The starting design is an 82-residue helical minibinder against a carboxypeptidase regulatory-like domain-containing protein from Xanthocytophaga; the target sequence may be just one domain of it. All structures and binding effects described here are computer predictions, not measurements.

Target sequence: MKKAALGLLILTLLSFAFTTPKQITTTALRVTVLDDAGNIQEGAKVTLYKTQEDFEKEQNPVSAAQTTSNKGFVIFRSLEPKIYYVAVSKGDLDNSGGSTQTQELKSGAVNKVNIIIE

Starting binder: GLSIAQRHRIKEAAYRAAGDPNVDERFSPPPQPEPDSLEDMPRRILRAAANGDDVAAVMGEYDPEDLEVVAEYYLELLRAAQ

Predicted structure:
């Protein structure tokens, strides 16, 4: 989306922010995938789970797995303000040797986490 | 085969048994930068416009994908309110 189009859209949204009560109760999470050298990873499969049990059993993902873009991230929307479990893989690499959880997410915000695969 | 969760548990136990002083840091949730508030992003842009500041510079502080999340979120609120 071009910057000018985004600017017009944001100005339109700001008009609503002045005329409507605050209603922001949802949460988003951007997951960026890096290798152990710090390089972003396109084509990594990212799956979120709500609970440790679902993560262990690979069941009931929050949504369909997403694949990271050429910017190395995916965005999950309509989340709850809680800890999530993250499974990431690309070829033979995965995040099993590092972090598999987020911190508790802040409501009404785009939360961001870097997950390292090795 | 083993799941990522199962491999993670095994690897953590192995690092811990080996006495690795950084095991908790390695396997803990990573630090998360301050999240971008869905409310604050549009407010900062409006304030810049109202003050005659450089709106493009303020918008440039955010990735376009994050601005799109804001836009989509407000559009969904509008649809739900009808």
């Amino acid at each position: 989306m071009k910057k000018a189009a985004l600017g017009l859209l944001i100005l339109t949204l700001l008009s609503f922010a002045f005329t409507t009560p605050k209603q922001i109760t949802t949460t988003a999470l951007r997951v960026t995938v890096l290798d152990d050298a710090g390089n972003i990873q396109e084509g990594a499969k990212v799956t979120l789970y709500k609970t440790q049990e679902d993560f262990e059993k690979e069941q009931n993902p929050v949504s369909a797995a997403q694949t990271t873009s050429n910017k190395g991230f995916v965005i999950f929307r309509s989340l709850e303000p809680k800890i999530y479990y993250v499974a990431v893989s690309k070829g033979d690499l995965d995040n099993s040797g590092g972090s598999t959880q987020t911190q508790e997410l802040k409501s009404g915000a785009v939360n961001k986490v870097n997950i390292i695969i090795e | 085969g083993l799941s990522i969760a199962q491999r993670h548990r095994i690897k953590e136990a192995a690092y811990r048994a080996a006495g690795d002083p950084n095991v908790d840091e390695r396997f803990s949730p990573p630090p998360q930068p301050e999240p971008d508030s869905l409310e604050d992003m549009p407010r900062r842009i409006l304030r810049a416009a109202a003050n005659g500041d450089d709106v493009a510079a303020v918008m440039g502080e955010y990735d376009p994908e994050d601005l799109e999340v804001v836009a989509e979120y407000y559009l969904e609120l509008l649809r739900a309110a009808q």

The binder's first helix lies against target Phe55, Glu56 and the Asp94–Thr100 loop. After a second helix, a long, proline-rich binder loop runs along target Gln101–Gln103 and Gly108–Val113. The third and fourth helices touch the target's hydrophobic N-terminal helix, while acidic residues in and just before the fifth face target Arg30, Lys71, Arg77 and Lys112.

Each candidate makes replacements in the binder and is compared with the baseline, the best design up to that point.

## Candidate 1: Pro29His/Tyr73Asn

Pro29, in the long loop, rests on target Gln101, Thr102 and Gln103; Tyr73, in the fifth helix, lies against target Ile24 and Thr26. Replacing both is expected to hurt badly. His29 makes only a hydrogen bond to target Gln101, and Asn73 touches only Thr26. Polar groups probably compensate poorly for the lost packing, though either replacement could dominate.

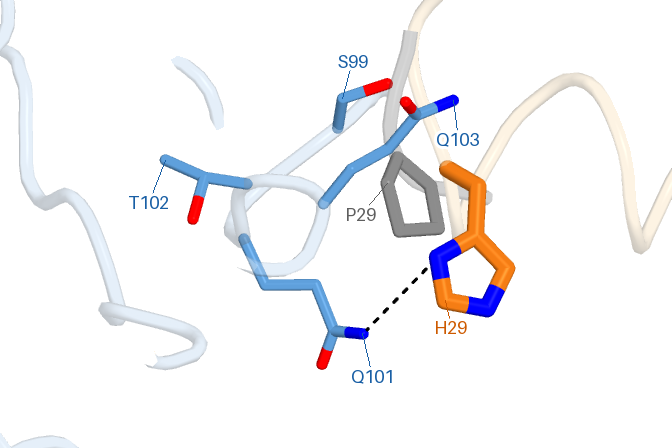
Pro29His near target Ser99 and Gln101–Gln103, with the old side chain gray, the new one orange and target residues blue. Only one of the repeated predictions is pictured each time, with dashes for its possible hydrogen bonds; only those that persist from model to model count as bonds in the text.

## Candidate 2: Pro29Gln/Pro35Ser

Pro29 changes again, together with Pro35, which contacts target Lys106, Ala109 and Asn111. The result is computed to be unfavorable. Gln29 loses target Thr102, Ser35 retains only Asn111, and binder Gln32 loses its hydrogen bond to the target backbone. The prolines may hold the loop in a shape that serves their neighbors too.

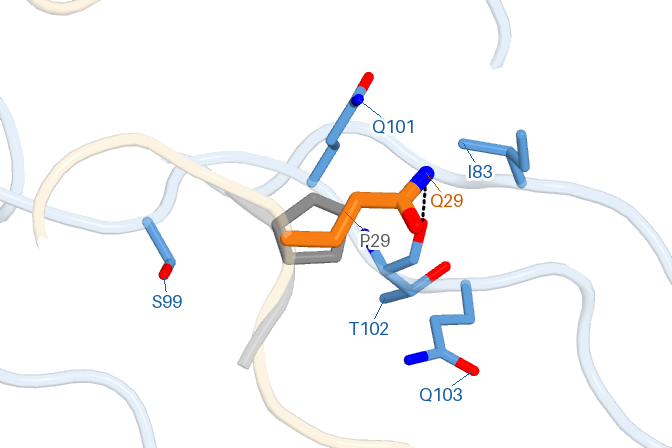
Pro29Gln near target Ser99 and Gln101–Gln103.

## Candidate 3: Arg7Lys/Arg43Lys

Arg7, in the first helix, forms a salt bridge with target Asp94, while Arg43, in the third, has no stable target contact. The swap is computed to be neutral. Lys7 keeps the bridge and Lys43 stays uninvolved, suggesting that either positive side chain serves at position 7.

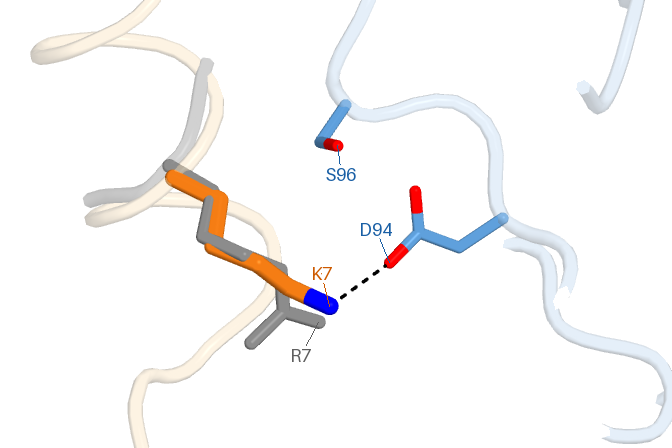
Arg7Lys beside target Asp94 and Ser96.

## Candidate 4: Arg26Leu/Ile45Met

From the second helix, Arg26 hydrogen-bonds to the backbone of target Gly97 and pairs with Glu118. Ile45, in the third, sits against target Leu14. This combination is expected to hurt. Leucine can make neither polar interaction and merely grazes the target loop, while Met45 only brushes target Leu11. Both losses plausibly contribute.

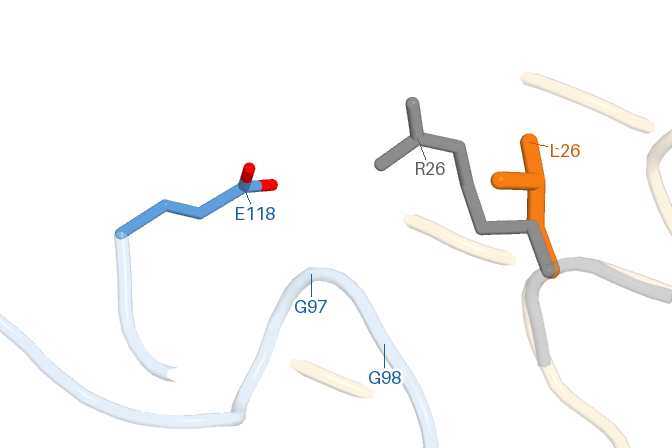
Arg26Leu near target Gly97, Gly98 and Glu118.

## Candidate 5: Glu65Gln/Tyr73His

Glu65, in the fifth helix, bridges to target Lys71 and touches Phe73; binder Tyr73 covers target Ile24 and Thr26. The pair is computed to be unfavorable. Gln65 keeps only target Phe73, His73 keeps only Thr26, and binder Asp66 loses its bridge to target Lys112. Weaker charge pairing and less hydrophobic cover are both likely costs.

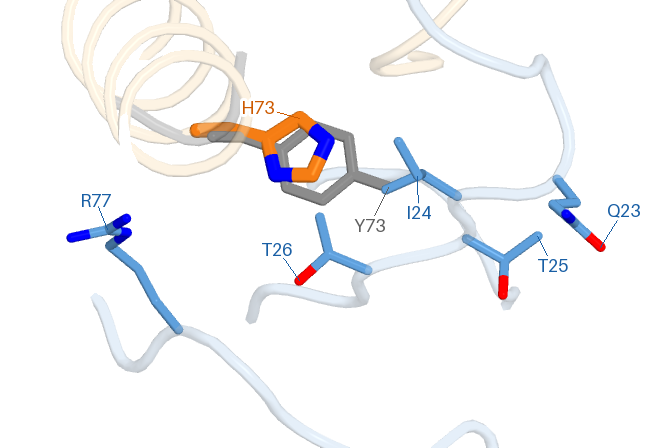
Tyr73His near target Gln23–Thr26 and Arg77.

## Candidate 6: Arg9Asp/Glu65Arg

Two salt-bridging residues reverse charge: Arg9, the first-helix partner of target Glu56, and Glu65, the partner of target Lys71. The reversals are expected to hurt. Asp9 now sits near the negative Glu56, and Arg65 still touches Lys71 but cannot pair with it. Binder His8 also loses a hydrogen bond to target Thr100. Mismatched charges are the likely explanation.

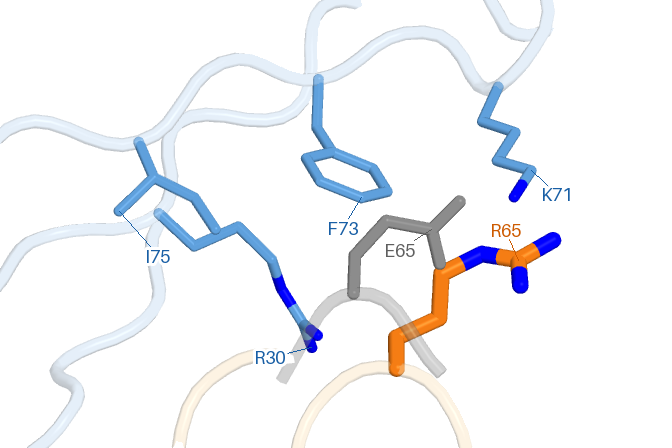
Glu65Arg near target Arg30, Lys71, Phe73 and Ile75.

## Candidate 7: Gln32Thr/Tyr73Met

Gln32, in the long loop, hydrogen-bonds to the backbone of target Gln103 and contacts Val113; Tyr73 rests on target Ile24 and Thr26. Together the replacements are computed to be unfavorable, despite a new bridge from binder Glu76 to target Arg77. Threonine seems too short to keep the hydrogen bond. Met73 misses Ile24, so hydrophobicity alone apparently does not preserve that contact.

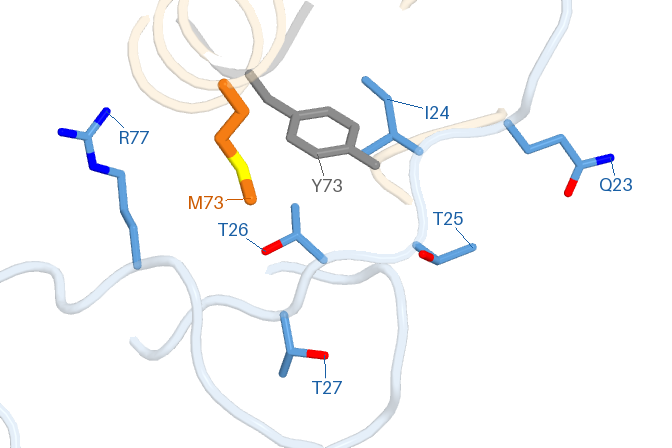
Tyr73Met near target Gln23–Thr27 and Arg77.

## Candidate 8: Ala5Asp/Pro35Ser

Ala5, in the first helix, nestles against target Phe55 and Glu56, and Pro35 against target Lys106, Ala109 and Asn111. Changing them is expected to hurt. Asp5 gains a hydrogen bond to target Gln52 but brings negative charge next to Glu56. Ser35 makes only glancing contact, and binder Phe27 and Gln32 lose the same contacts as in candidate 2, which implicates the shared Pro35Ser in those losses.

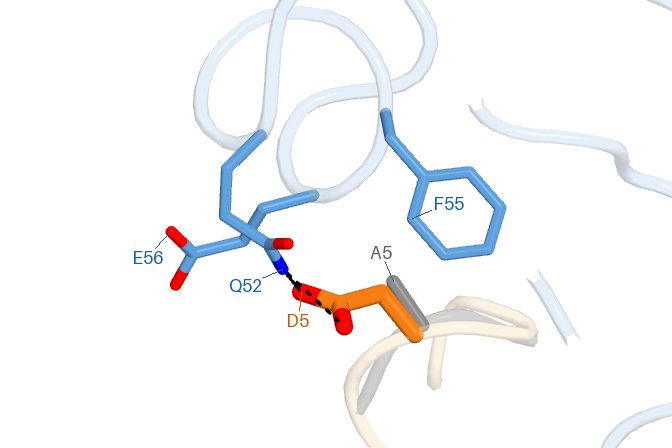
Ala5Asp beside target Gln52, Phe55 and Glu56.

## Candidate 9: Asp36Met/Glu39Arg

Asp36, in the long loop, makes a backbone hydrogen bond with target Val110 and a salt bridge with Lys112. Glu39, in the third helix, only skims target Ile24 and Gly108. This pair is computed to be favorable and becomes the baseline. Met36 gives up the bridge but keeps the backbone bond and packs against Val110, while Arg39 settles onto Ile24. The longer side chains may cover these hydrophobic residues better, though their separate contributions are unknown.

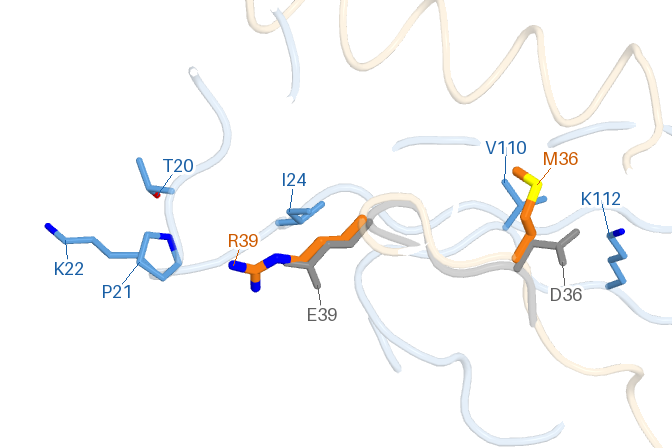
Asp36Met/Glu39Arg near target Lys22, Ile24, Val110 and Lys112.

## Candidate 10: Pro33Val/Asp66Glu

Pro33, in the long loop, leans on target Lys112, and Asp66, in the fifth helix, bridges to target Arg30 and Lys112. Little change in binding is expected, and the baseline stands. Glu66 retains both bridges. Val33 adds a backbone hydrogen bond to Lys112, perhaps offset by contacts that binder Gln32 and Pro35 lose.

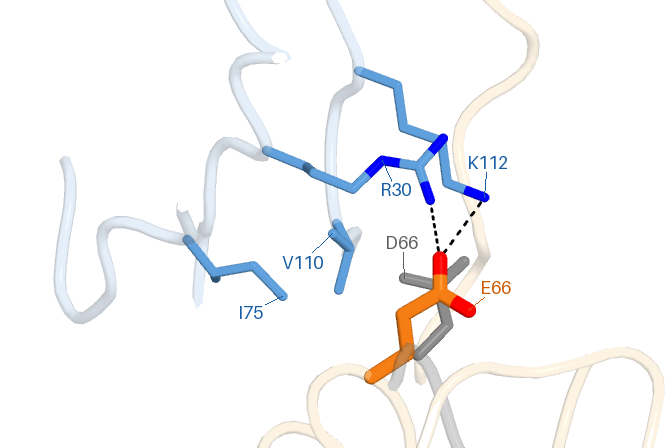
Asp66Glu near target Arg30, Ile75, Val110 and Lys112.

## Candidate 11: Asp66Ser/Tyr73Phe

These replacements remove the charge that pairs with target Arg30 and Lys112, and the hydroxyl from the ring lying on target Ile24 and Thr26. The net effect is computed to be neutral. Ser66 loses both bridges and binder Met36 loses its hold on target Val110, but binder Phe73 keeps Ile24 and Thr26 and adds Lys22. The hydroxyl looks dispensable, although gains and losses may be cancelling.

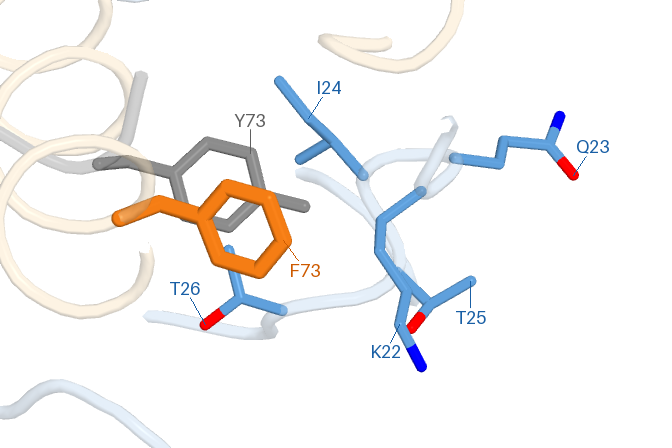
Tyr73Phe beside target Lys22–Thr26.

## Candidate 12: Phe27Glu/Pro33Glu

Phe27, in the second helix, lies over target Gly97 and Gly98, and Pro33 touches target Lys112. Two glutamates here are computed to be strongly unfavorable. Glu33 gains bridges to target Arg30 and Lys112, but Glu27 leaves the glycines, and binder Arg26 and His8 lose their bonds to target Gly97, Glu118 and Thr100. Glycines expose flat backbone that suits a ring, so losing Phe27 is the likelier cause.

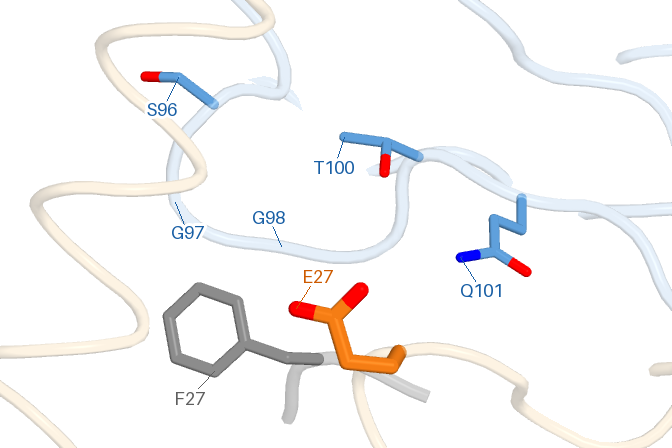
Phe27Glu near target Ser96–Gly98, Thr100 and Gln101.

## Candidate 13: Ala5Pro/Asp66Phe

Ala5 contacts target Phe55 and Glu56, while Asp66 pairs with target Arg30 and Lys112. The new pair is expected to hurt. Pro5 adds contact with target Glu58, but binder Ser3 and Ile4 lose packing, suggesting a shifted helix start. Phe66 trades its bridges for packing on target Val110 and Lys112, and binder Met36 stops packing on Val110. Since candidate 11 tolerates losing those bridges, bulk or the proline may matter more.

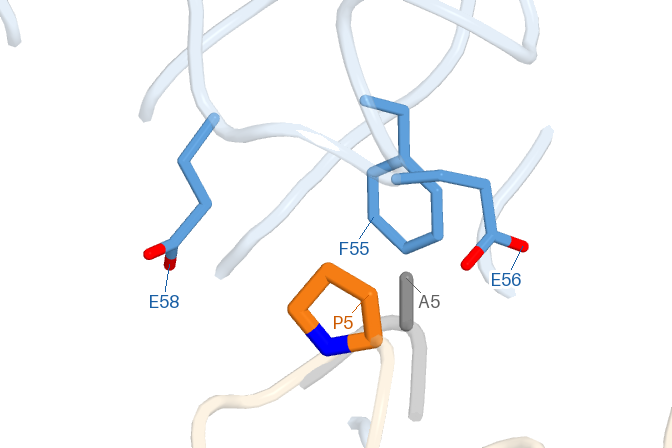
Ala5Pro beside target Phe55, Glu56 and Glu58.

## Candidate 14: Arg39Lys/Met59Phe

Arg39 rests on target Ile24, and Met59, in the fourth helix, has no persistent target contact in this baseline. The outcome is computed to be essentially unchanged. Lys39 leaves Ile24, while Phe59 reaches target Gly7. One contact may replace the other, or neither may matter much.

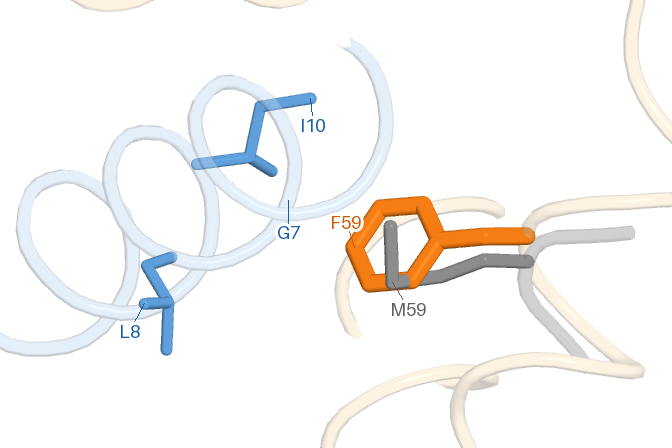
Met59Phe near target Gly7, Leu8 and Ile10.

## Candidate 15: Ser37Gln/Arg39His

Ser37, in the long loop, lightly touches target Gly108 and Ala109, and Arg39 contacts target Ile24. These replacements are expected to hurt. Gln37 remains peripheral and His39 still meets Ile24, so the contacts offer no clear explanation.

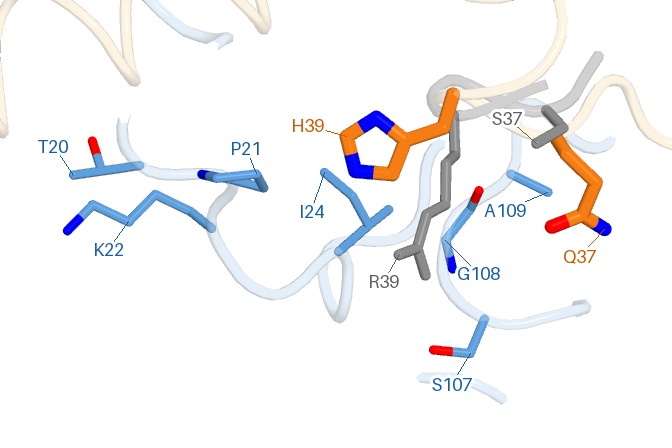
Ser37Gln/Arg39His near target Lys22, Ile24 and Ser107–Ala109.

## Candidate 16: Asp63Glu/Asp66Glu

Asp63, just before the fifth helix, and Asp66 both bridge to target Arg30, with Asp66 also reaching Lys112. Lengthening both is computed to be favorable, and the replacements are kept. Glu63 switches to target Lys71 and packs on Phe73, while Glu66 bridges only to Arg30. The extra reach may spread the acids more usefully across this basic patch. Asp66Glu brings no net gain in candidate 10, which points toward Glu63 or the combination without isolating either.

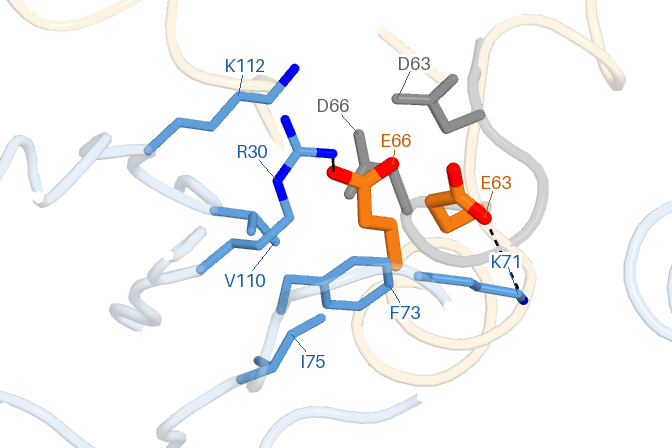
Asp63Glu/Asp66Glu near target Arg30, Lys71, Phe73 and Lys112.

## The resulting design

Candidate 16 is the best overall, carrying Asp36Met/Glu39Arg/Asp63Glu/Asp66Glu. It is predicted to bind far better than the starting design, with a confidently modelled interface.

Final binder: GLSIAQRHRIKEAAYRAAGDPNVDERFSPPPQPEPMSLRDMPRRILRAAANGDDVAAVMGEYEPEELEVVAEYYLELLRAAQ

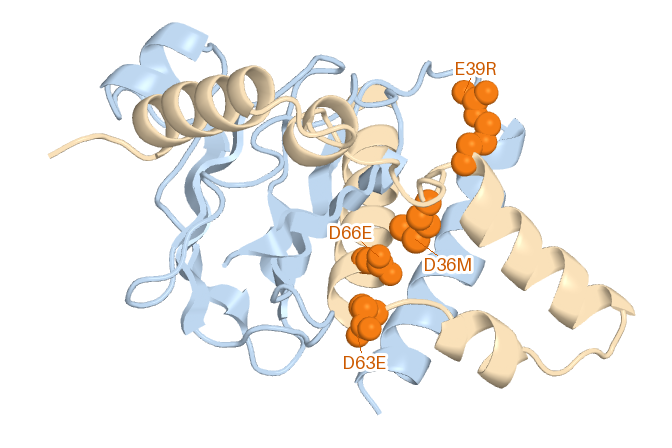
The final complex, with the target pale blue, the binder pale orange and side chains that differ from the start as orange spheres.

## What the target wants

Because replacements come in pairs, preferences at single positions are inferences. The predictions favor matched charges: positive binder residues at 7, 9 and 26, facing target Asp94, Glu56 and Glu118, and glutamates at 63, 65 and 66, facing target Lys71 and Arg30. Position 66 is comparatively forgiving.

They also favor close packing from the binder: alanine at 5, an aromatic ring at 27 over the target's glycines, and tyrosine or phenylalanine at 73 against target Ile24. The long loop fares best with Pro29, Gln32 and Pro35 retained, and with Met36 on target Val110 accompanied by Arg39 on target Ile24.

The predictions argue against acids near target Glu56, removing the negative charge at binder position 65, and giving up packing at 27, 29 or 73. An added hydrogen bond or salt bridge is no assurance of better predicted binding when neighboring contacts are lost with it.